The target is holo-[acyl-carrier-protein] synthase from Candidatus Desantisbacteria.

Target sequence: MIEGIGIDIVEVKKIRAALRKWGDGFLKKVFTGNEKKYCGSKRFPLLHFAGRFAAKEAIAKALKTGFWRKGLKWTDFEIINNGDGVAEVRVGERQKKRLRGRKVLVSISHCKDYAVANAIIFKK

Starting nanobody, numbered sequentially along the chain: QVQLVESGGGSVQAGGSLRLSCAASGQTSRINVMGWFRQAPGKEREGVAALFTPVGSTYYADSVKGRFTVSLDNAKNTVYLQMNSLKPEDTALYYCAAGYLDEYGLLDLESYDYWGQGTQVTVSA

Modelled complex:
Amino acid sequence: MIEGIGIDIVEVKKIRAALRKWGDGFLKKVFTGNEKKYCGSKRFPLLHFAGRFAAKEAIAKALKTGFWRKGLKWTDFEIINNGDGVAEVRVGERQKKRLRGRKVLVSISHCKDYAVANAIIFKK
Amino acid sequence: QVQLVESGGGSVQAGGSLRLSCAASGQTSRINVMGWFRQAPGKEREGVAALFTPVGSTYYADSVKGRFTVSLDNAKNTVYLQMNSLKPEDTALYYCAAGYLDEYGLLDLESYDYWGQGTQVTVSA
Repeated sequence: MIEGIGIDIVEVKKIRAALRKWGDGFLKKVFTGNEKKYCGSKRFPLLHFAGRFAAKEAIAKALKTGFWRKGLKWTDFEIINNGDGVAEVRVGERQKKRLRGRKVLVSISHCKDYAVANAIIFKK
Repeated sequence: QVQLVESGGGSVQAGGSLRLSCAASGQTSRINVMGWFRQAPGKEREGVAALFTPVGSTYYADSVKGRFTVSLDNAKNTVYLQMNSLKPEDTALYYCAAGYLDEYGLLDLESYDYWGQGTQVTVSA
């Protein structure tokens, strides 16, 4: 049963601007250590950061019940890539009880200037 | 407003090793990527290895992966390129570069605003 759907699109320039304005603090606030390592080691780091940013925004939209943004931290969801390039979501401890019996699915795509992600919350 | 000075080039036999150094000075707050490029005679300049400083992550060209290692000494603002198992094909003028990352890739010339004068690496058969 699908309980929510979300989509978000992010300009890579937005990530560049945030990095220029807030420096490493931006990366620390939004991304886990593993996400920073993964994205930073790609040929196009800002593109991969934009993809994860879009994925987290899409998840927030998919989980929206009017109050979702309250009590949510960016690092409550960690985006993990498997060997096939399929993005998976690890739910942090702060959200596990709320999401028990549910699966968070994401898909990410990018081009040179944009990243887009969708998210689906479904009950198993 | 960022100056880059390379050193450590020279001649070695195939299979040998060299370590290149690049000291950065000036307004280093204007850079968050540092990398090494090379240009062989008659060829275009190509990316070799790069470091994204906010994370300390690295990226390598396929031709050097496993043989070359880039590292940073933050205290000295110095980036190194350790080159092992050198081949005659590695013969080139090696440039240190620095910039502020944007939409371009870590090994793309467009990501780099500041360049050194280059240091020659020659690998004989």

All structures and binding outcomes here are computed predictions, not measurements.

## Mutant 1: Val55Thr

Under Val55Thr, in CDR2, the interface is predicted to become weaker than in the starting design, which remains our reference. Valine rests against the target's Lys36 and Lys37. Threonine keeps only Lys36, and binder Ser57 loses its hydrogen bond to the backbone of target Gly40. A methyl group probably suits the lysines' hydrocarbon stems better than a hydroxyl does.

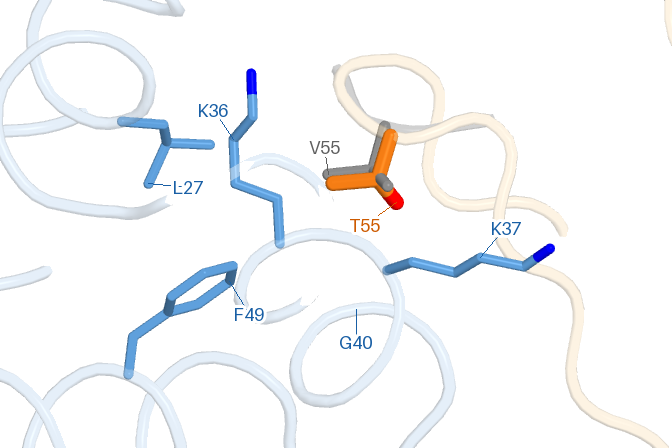
Val55Thr, with the old side chain in gray, the new one in orange, and target residues including Lys36, Lys37 and Gly40 in blue. Dashes in these pictures mark polar contacts in a single prediction; a bond that most other predictions lack is treated as absent in the text.

## Mutant 2: Leu101Gly

Following Leu101Gly, in CDR3, the modeled complex is much less stable. Leucine sits against the target's Pro45 and Leu46, and glycine has no side chain to cover that nonpolar patch. The mutant cannot be placed reliably, so this explanation is an inference.

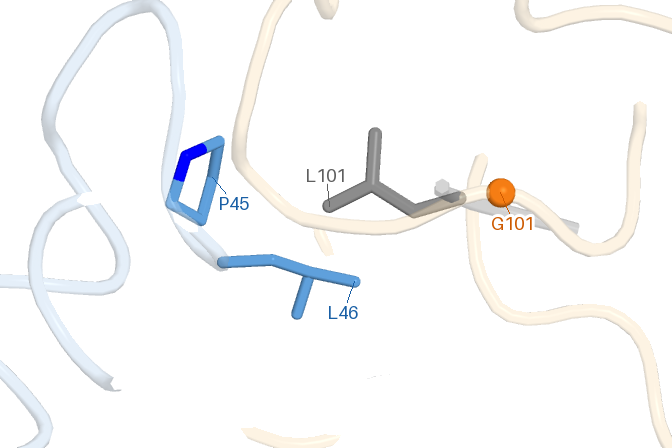
Leu101Gly laid onto the earlier pose, beside target Pro45 and Leu46.

## Mutant 3: Leu106Asp

For the binder carrying Leu106Asp, in CDR3, predicted association is strongly disfavored relative to the reference. Leucine touches target Pro45 and makes a backbone-to-backbone hydrogen bond with target Arg43. With aspartate, the binder docks differently and this residue only grazes target Lys70, suggesting that a charge fits the original site poorly.

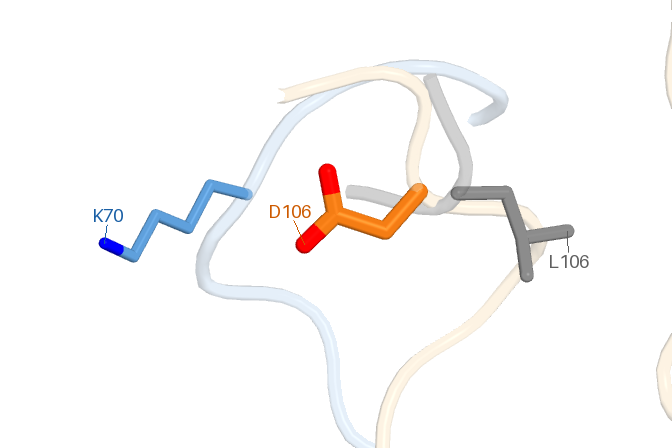
Leu106Asp near target Lys70, with the old binder laid onto the new pose.

## Mutant 4: Leu101Phe

Think of Leu101Phe as a large downgrade to predicted binding. No dependable binding arrangement emerges, but the rigid ring may be too bulky beside target Pro45 and Leu46. Together with the glycine result, this suggests that size and shape matter here.

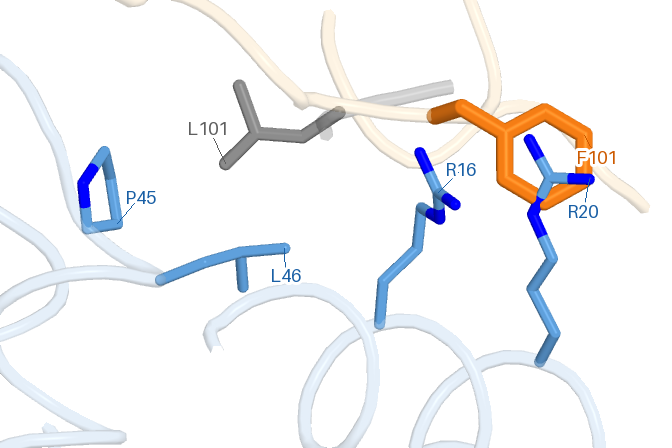
Leu101Phe laid onto the earlier pose, among target Arg16, Arg20, Pro45 and Leu46.

## Mutant 5: Tyr100Glu

The edit modeled here is Tyr100Glu, in CDR3, and it appears to leave binding about unchanged. Tyrosine leans on target Arg20 and hydrogen-bonds to the backbone of target Leu19. Glutamate instead forms a salt bridge with Arg20, while binder Asp102 gains one with target Arg16. The exchange seems to balance, and the reference keeps tyrosine.

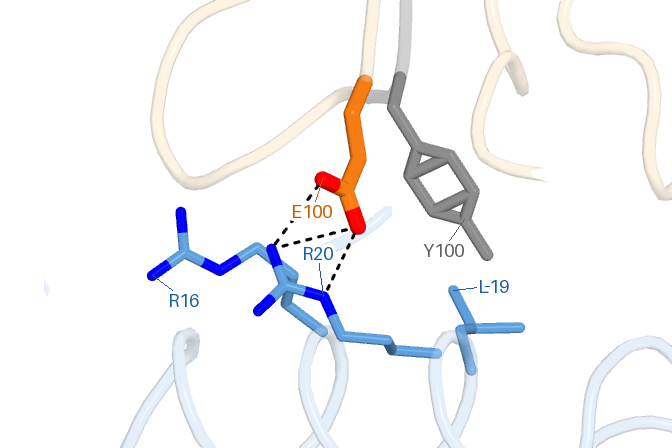
Tyr100Glu with target Arg16, Leu19 and Arg20.

## Mutant 6: Pro54Ile

With Pro54Ile, in CDR2, the binder is predicted to grip the target better. Proline only brushes target Asp24 and Leu27, whereas isoleucine settles against Asp24. Its longer reach may explain the gain, even though binder Asp102 loses its packing against target Arg16. This mutant becomes the reference.

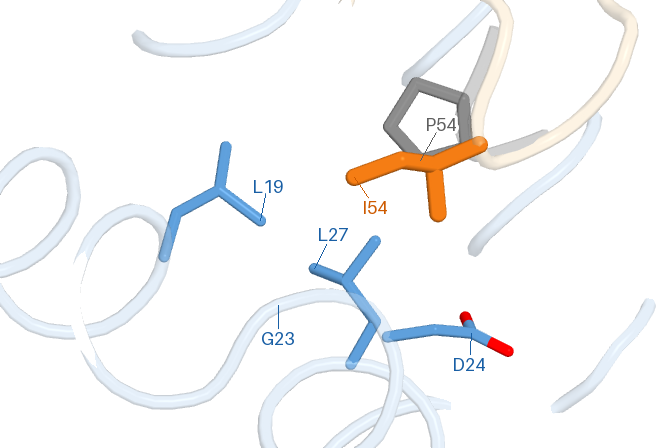
Pro54Ile with target Leu19, Gly23, Asp24 and Leu27.

## Mutant 7: Tyr59Val

Under Tyr59Val, in CDR2, the interface is expected to weaken. Tyrosine lies against target Lys42 and Arg43, whose long side chains suit a broad ring. Valine scarcely reaches them, and a new contact between binder Leu107 and target Arg43 apparently fails to compensate.

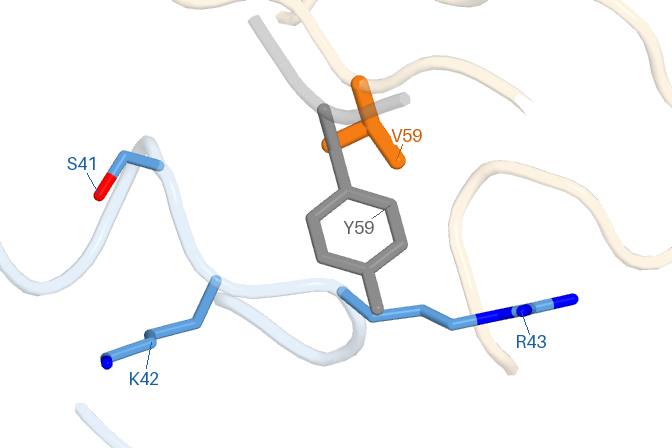
Tyr59Val with target Ser41, Lys42 and Arg43.

## Mutant 8: Ser57Arg

Following Ser57Arg, in CDR2, the complex is predicted to be far less stable. Serine fits against target Gly40 and Ser41, hydrogen-bonding to the Gly40 backbone. Arginine may be too large, or be repelled by nearby target lysines, but the mutant's placement is too uncertain to tell.

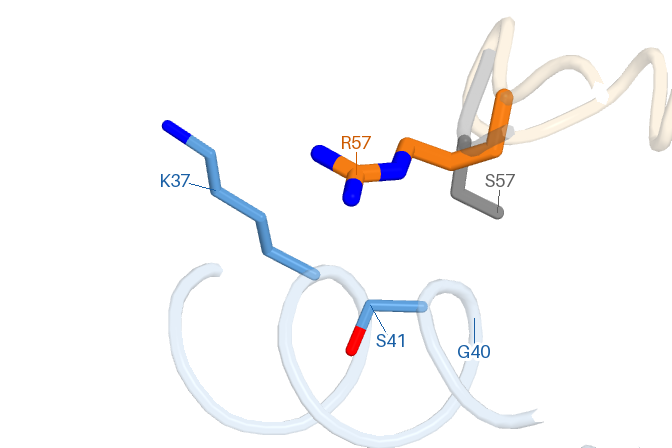
Ser57Arg with target Lys37, Gly40 and Ser41.

## Mutant 9: Tyr59Lys

For the binder carrying Tyr59Lys, computed association is much less favorable than for the reference. Lysine gains a hydrogen bond to the backbone of target Ser41 but gives up the packing against target Lys42 and Arg43. Adding positive charge beside those residues may explain why it fares worse than valine.

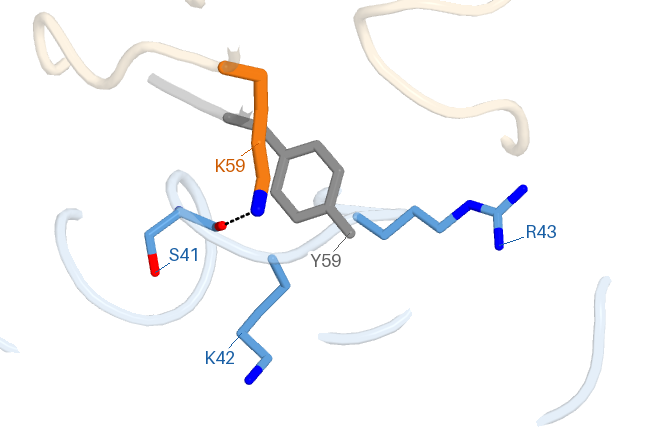
Tyr59Lys with target Ser41, Lys42 and Arg43.

## Mutant 10: Asp108Glu

Think of Asp108Glu, in CDR3, as a neutral edit for predicted binding. Aspartate's salt bridge with target Arg43 gives way to glancing contact with Arg43 and Phe44, so that bridge may contribute little. The reference keeps aspartate.

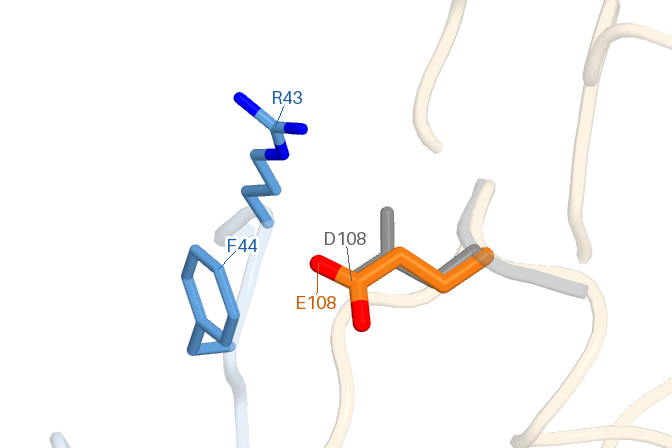
Asp108Glu with target Arg43 and Phe44.

## Mutant 11: Glu103Tyr

Here the modeled edit is Glu103Tyr, in CDR3, and it appears to enhance binding. Glutamate forms a salt bridge with target Arg16, while tyrosine spreads across Val12, Lys13 and Arg16 on the target helix. Binder Asn32 and Tyr100 also gain hydrogen bonds to target Asp24, although Tyr100 loses its bond to target Leu19. The broader packing and rearranged bonds plausibly outweigh the lost charge pair. This mutant, which retains Ile54, becomes the reference.

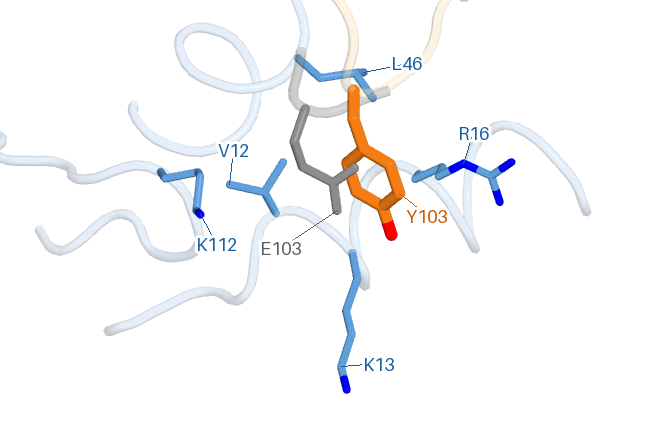
Glu103Tyr with target residues including Val12, Lys13 and Arg16.

## Mutant 12: Asp102Thr

With Asp102Thr, in CDR3, the binder is expected to grip the target less well. In the current reference, aspartate forms salt bridges with target Arg16 and Arg20. Uncharged threonine merely skims target Arg16 and Leu46, which points to the value of a negative charge here.

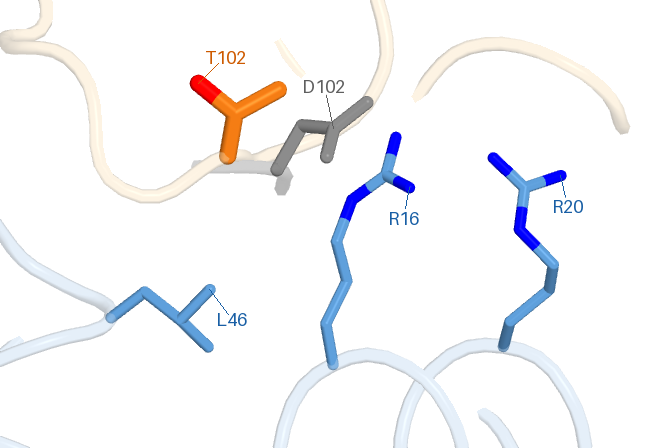
Asp102Thr with target Arg16, Arg20 and Leu46.

## Mutant 13: Ile54Val

Under Ile54Val, the predicted interface becomes much weaker. Valine still meets target Asp24 and even adds Leu27, so its own contacts do not explain the drop. Indirect losses may matter, including binder Asn32's hydrogen bond to target Asp24 and binder Phe52's contact with target Leu27.

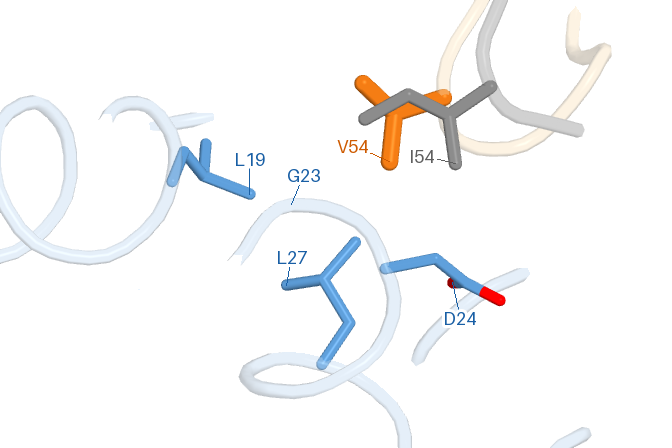
Ile54Val near target Asp24 and Leu27, with the old binder laid onto the new pose.

## Mutant 14: Tyr100Ser

Following Tyr100Ser, the computed complex is far less stable. Tyrosine now rests on target Leu19 and Arg20 and hydrogen-bonds to both the backbone and side chain of target Asp24. Serine also has a hydroxyl but seems too short to deliver it, keeping only faint contact with Arg20.

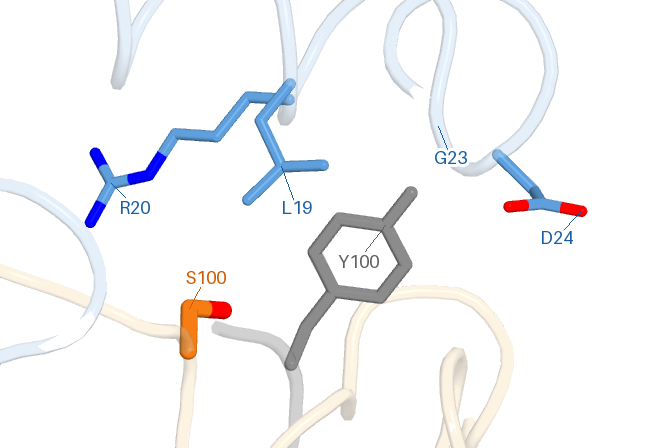
Tyr100Ser with target Leu19, Arg20, Gly23 and Asp24.

## Mutant 15: Gly105Pro

For the binder carrying Gly105Pro, in CDR3, modeled association is strongly disfavored relative to the reference. Proline presses against target Arg43 and Phe44, which glycine hardly meets, but binder Asn32, Phe52 and Ser57 lose contacts elsewhere. Proline's restricted backbone may distort the loop, so closer local packing need not help.

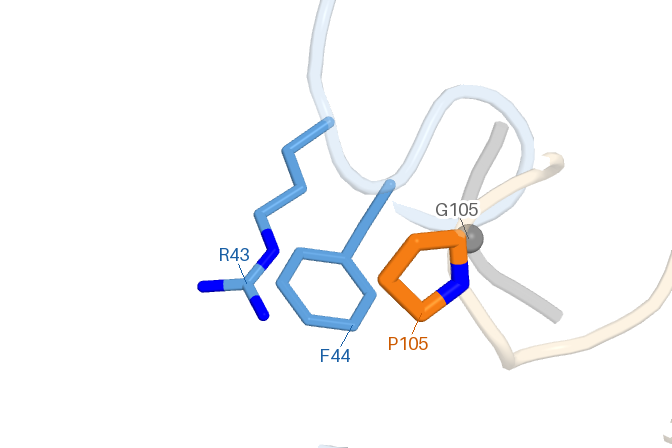
Gly105Pro with target Arg43 and Phe44.

## Mutant 16: Asp102Val

Think of Asp102Val as a major downgrade to expected binding. The salt bridges with target Arg16 and Arg20 vanish, and valine only grazes target Pro45 and Leu46. As with threonine, the missing charge is the likely cause, and a wholly nonpolar side chain may suit the arginines even less.

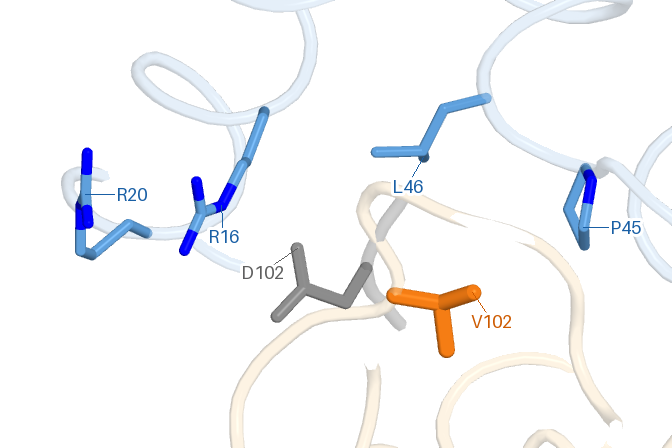
Asp102Val with target Arg16, Arg20, Pro45 and Leu46.

## Mutant 17: Tyr100Asn

What is modeled in this case is Tyr100Asn, and it appears to impair binding. Asparagine loses tyrosine's packing and its hydrogen bonds to target Asp24, and just brushes target Arg20. Like serine, it probably lacks reach, though the contacts do not show why its penalty is smaller.

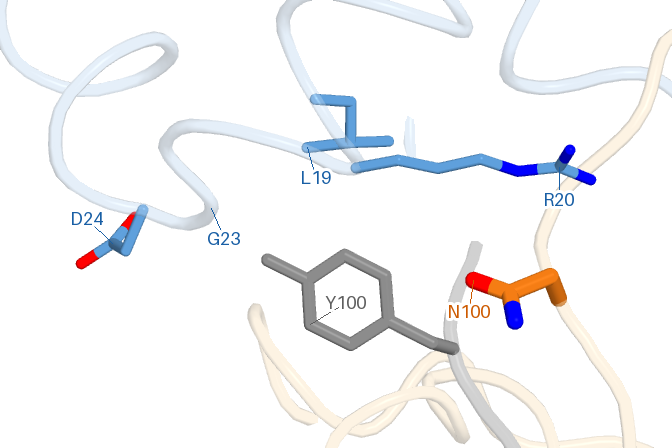
Tyr100Asn with target Leu19, Arg20, Gly23 and Asp24.

## Mutant 18: Tyr59Lys alongside Tyr103

With Tyr59Lys, now made in the reference containing Tyr103, the binder's predicted grip is far worse. Lysine again trades packing against target Lys42 and Arg43 for a hydrogen bond to the backbone of target Ser41. The repeat supports the idea that this basic stretch prefers a ring to another positive charge.

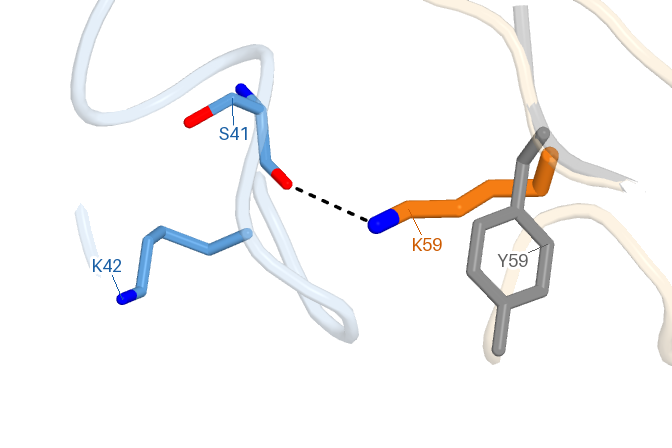
Tyr59Lys near target Ser41 and Lys42, with the old binder laid onto the new pose.

## What the predictions favor

The best design overall carries Pro54Ile and Glu103Tyr. It is predicted to bind better than the starting nanobody, and its interface is modeled with confidence.

Final sequence: QVQLVESGGGSVQAGGSLRLSCAASGQTSRINVMGWFRQAPGKEREGVAALFTIVGSTYYADSVKGRFTVSLDNAKNTVYLQMNSLKPEDTALYYCAAGYLDYYGLLDLESYDYWGQGTQVTVSA

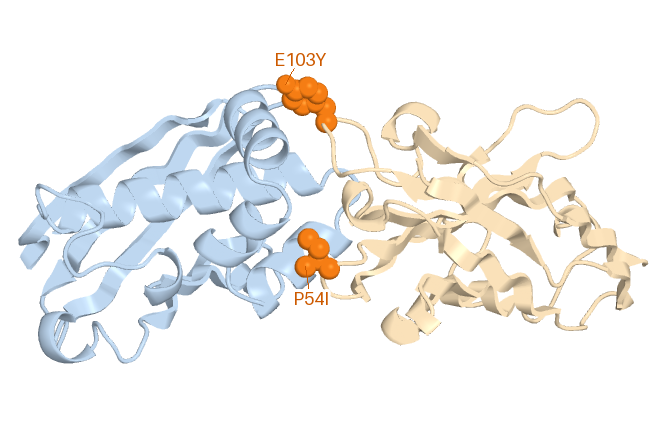
The whole final complex, with the target in pale blue, the binder in pale orange, and the side chains from Pro54Ile and Glu103Tyr as orange spheres.

On this target surface, rich in lysine and arginine, the predictions favor packing against the basic side chains, with negative charge placed selectively. In the binder's CDR3, that means aspartate at 102 to pair with target Arg16 and Arg20, tyrosine at 103 to cover the helix, and leucines at 101 and 106 around target Pro45. Position 100 appears to need reach: tyrosine serves, as does glutamate in the starting design. Position 108 accepts either acidic residue.

In CDR2, the predictions favor isoleucine at 54, nonpolar valine at 55, a small serine at 57 and an aromatic tyrosine at 59. They argue against positive charge at binder positions 57 and 59, short side chains at 100, glycine or phenylalanine at 101, loss of charge at 102, proline at 105 and aspartate at 106.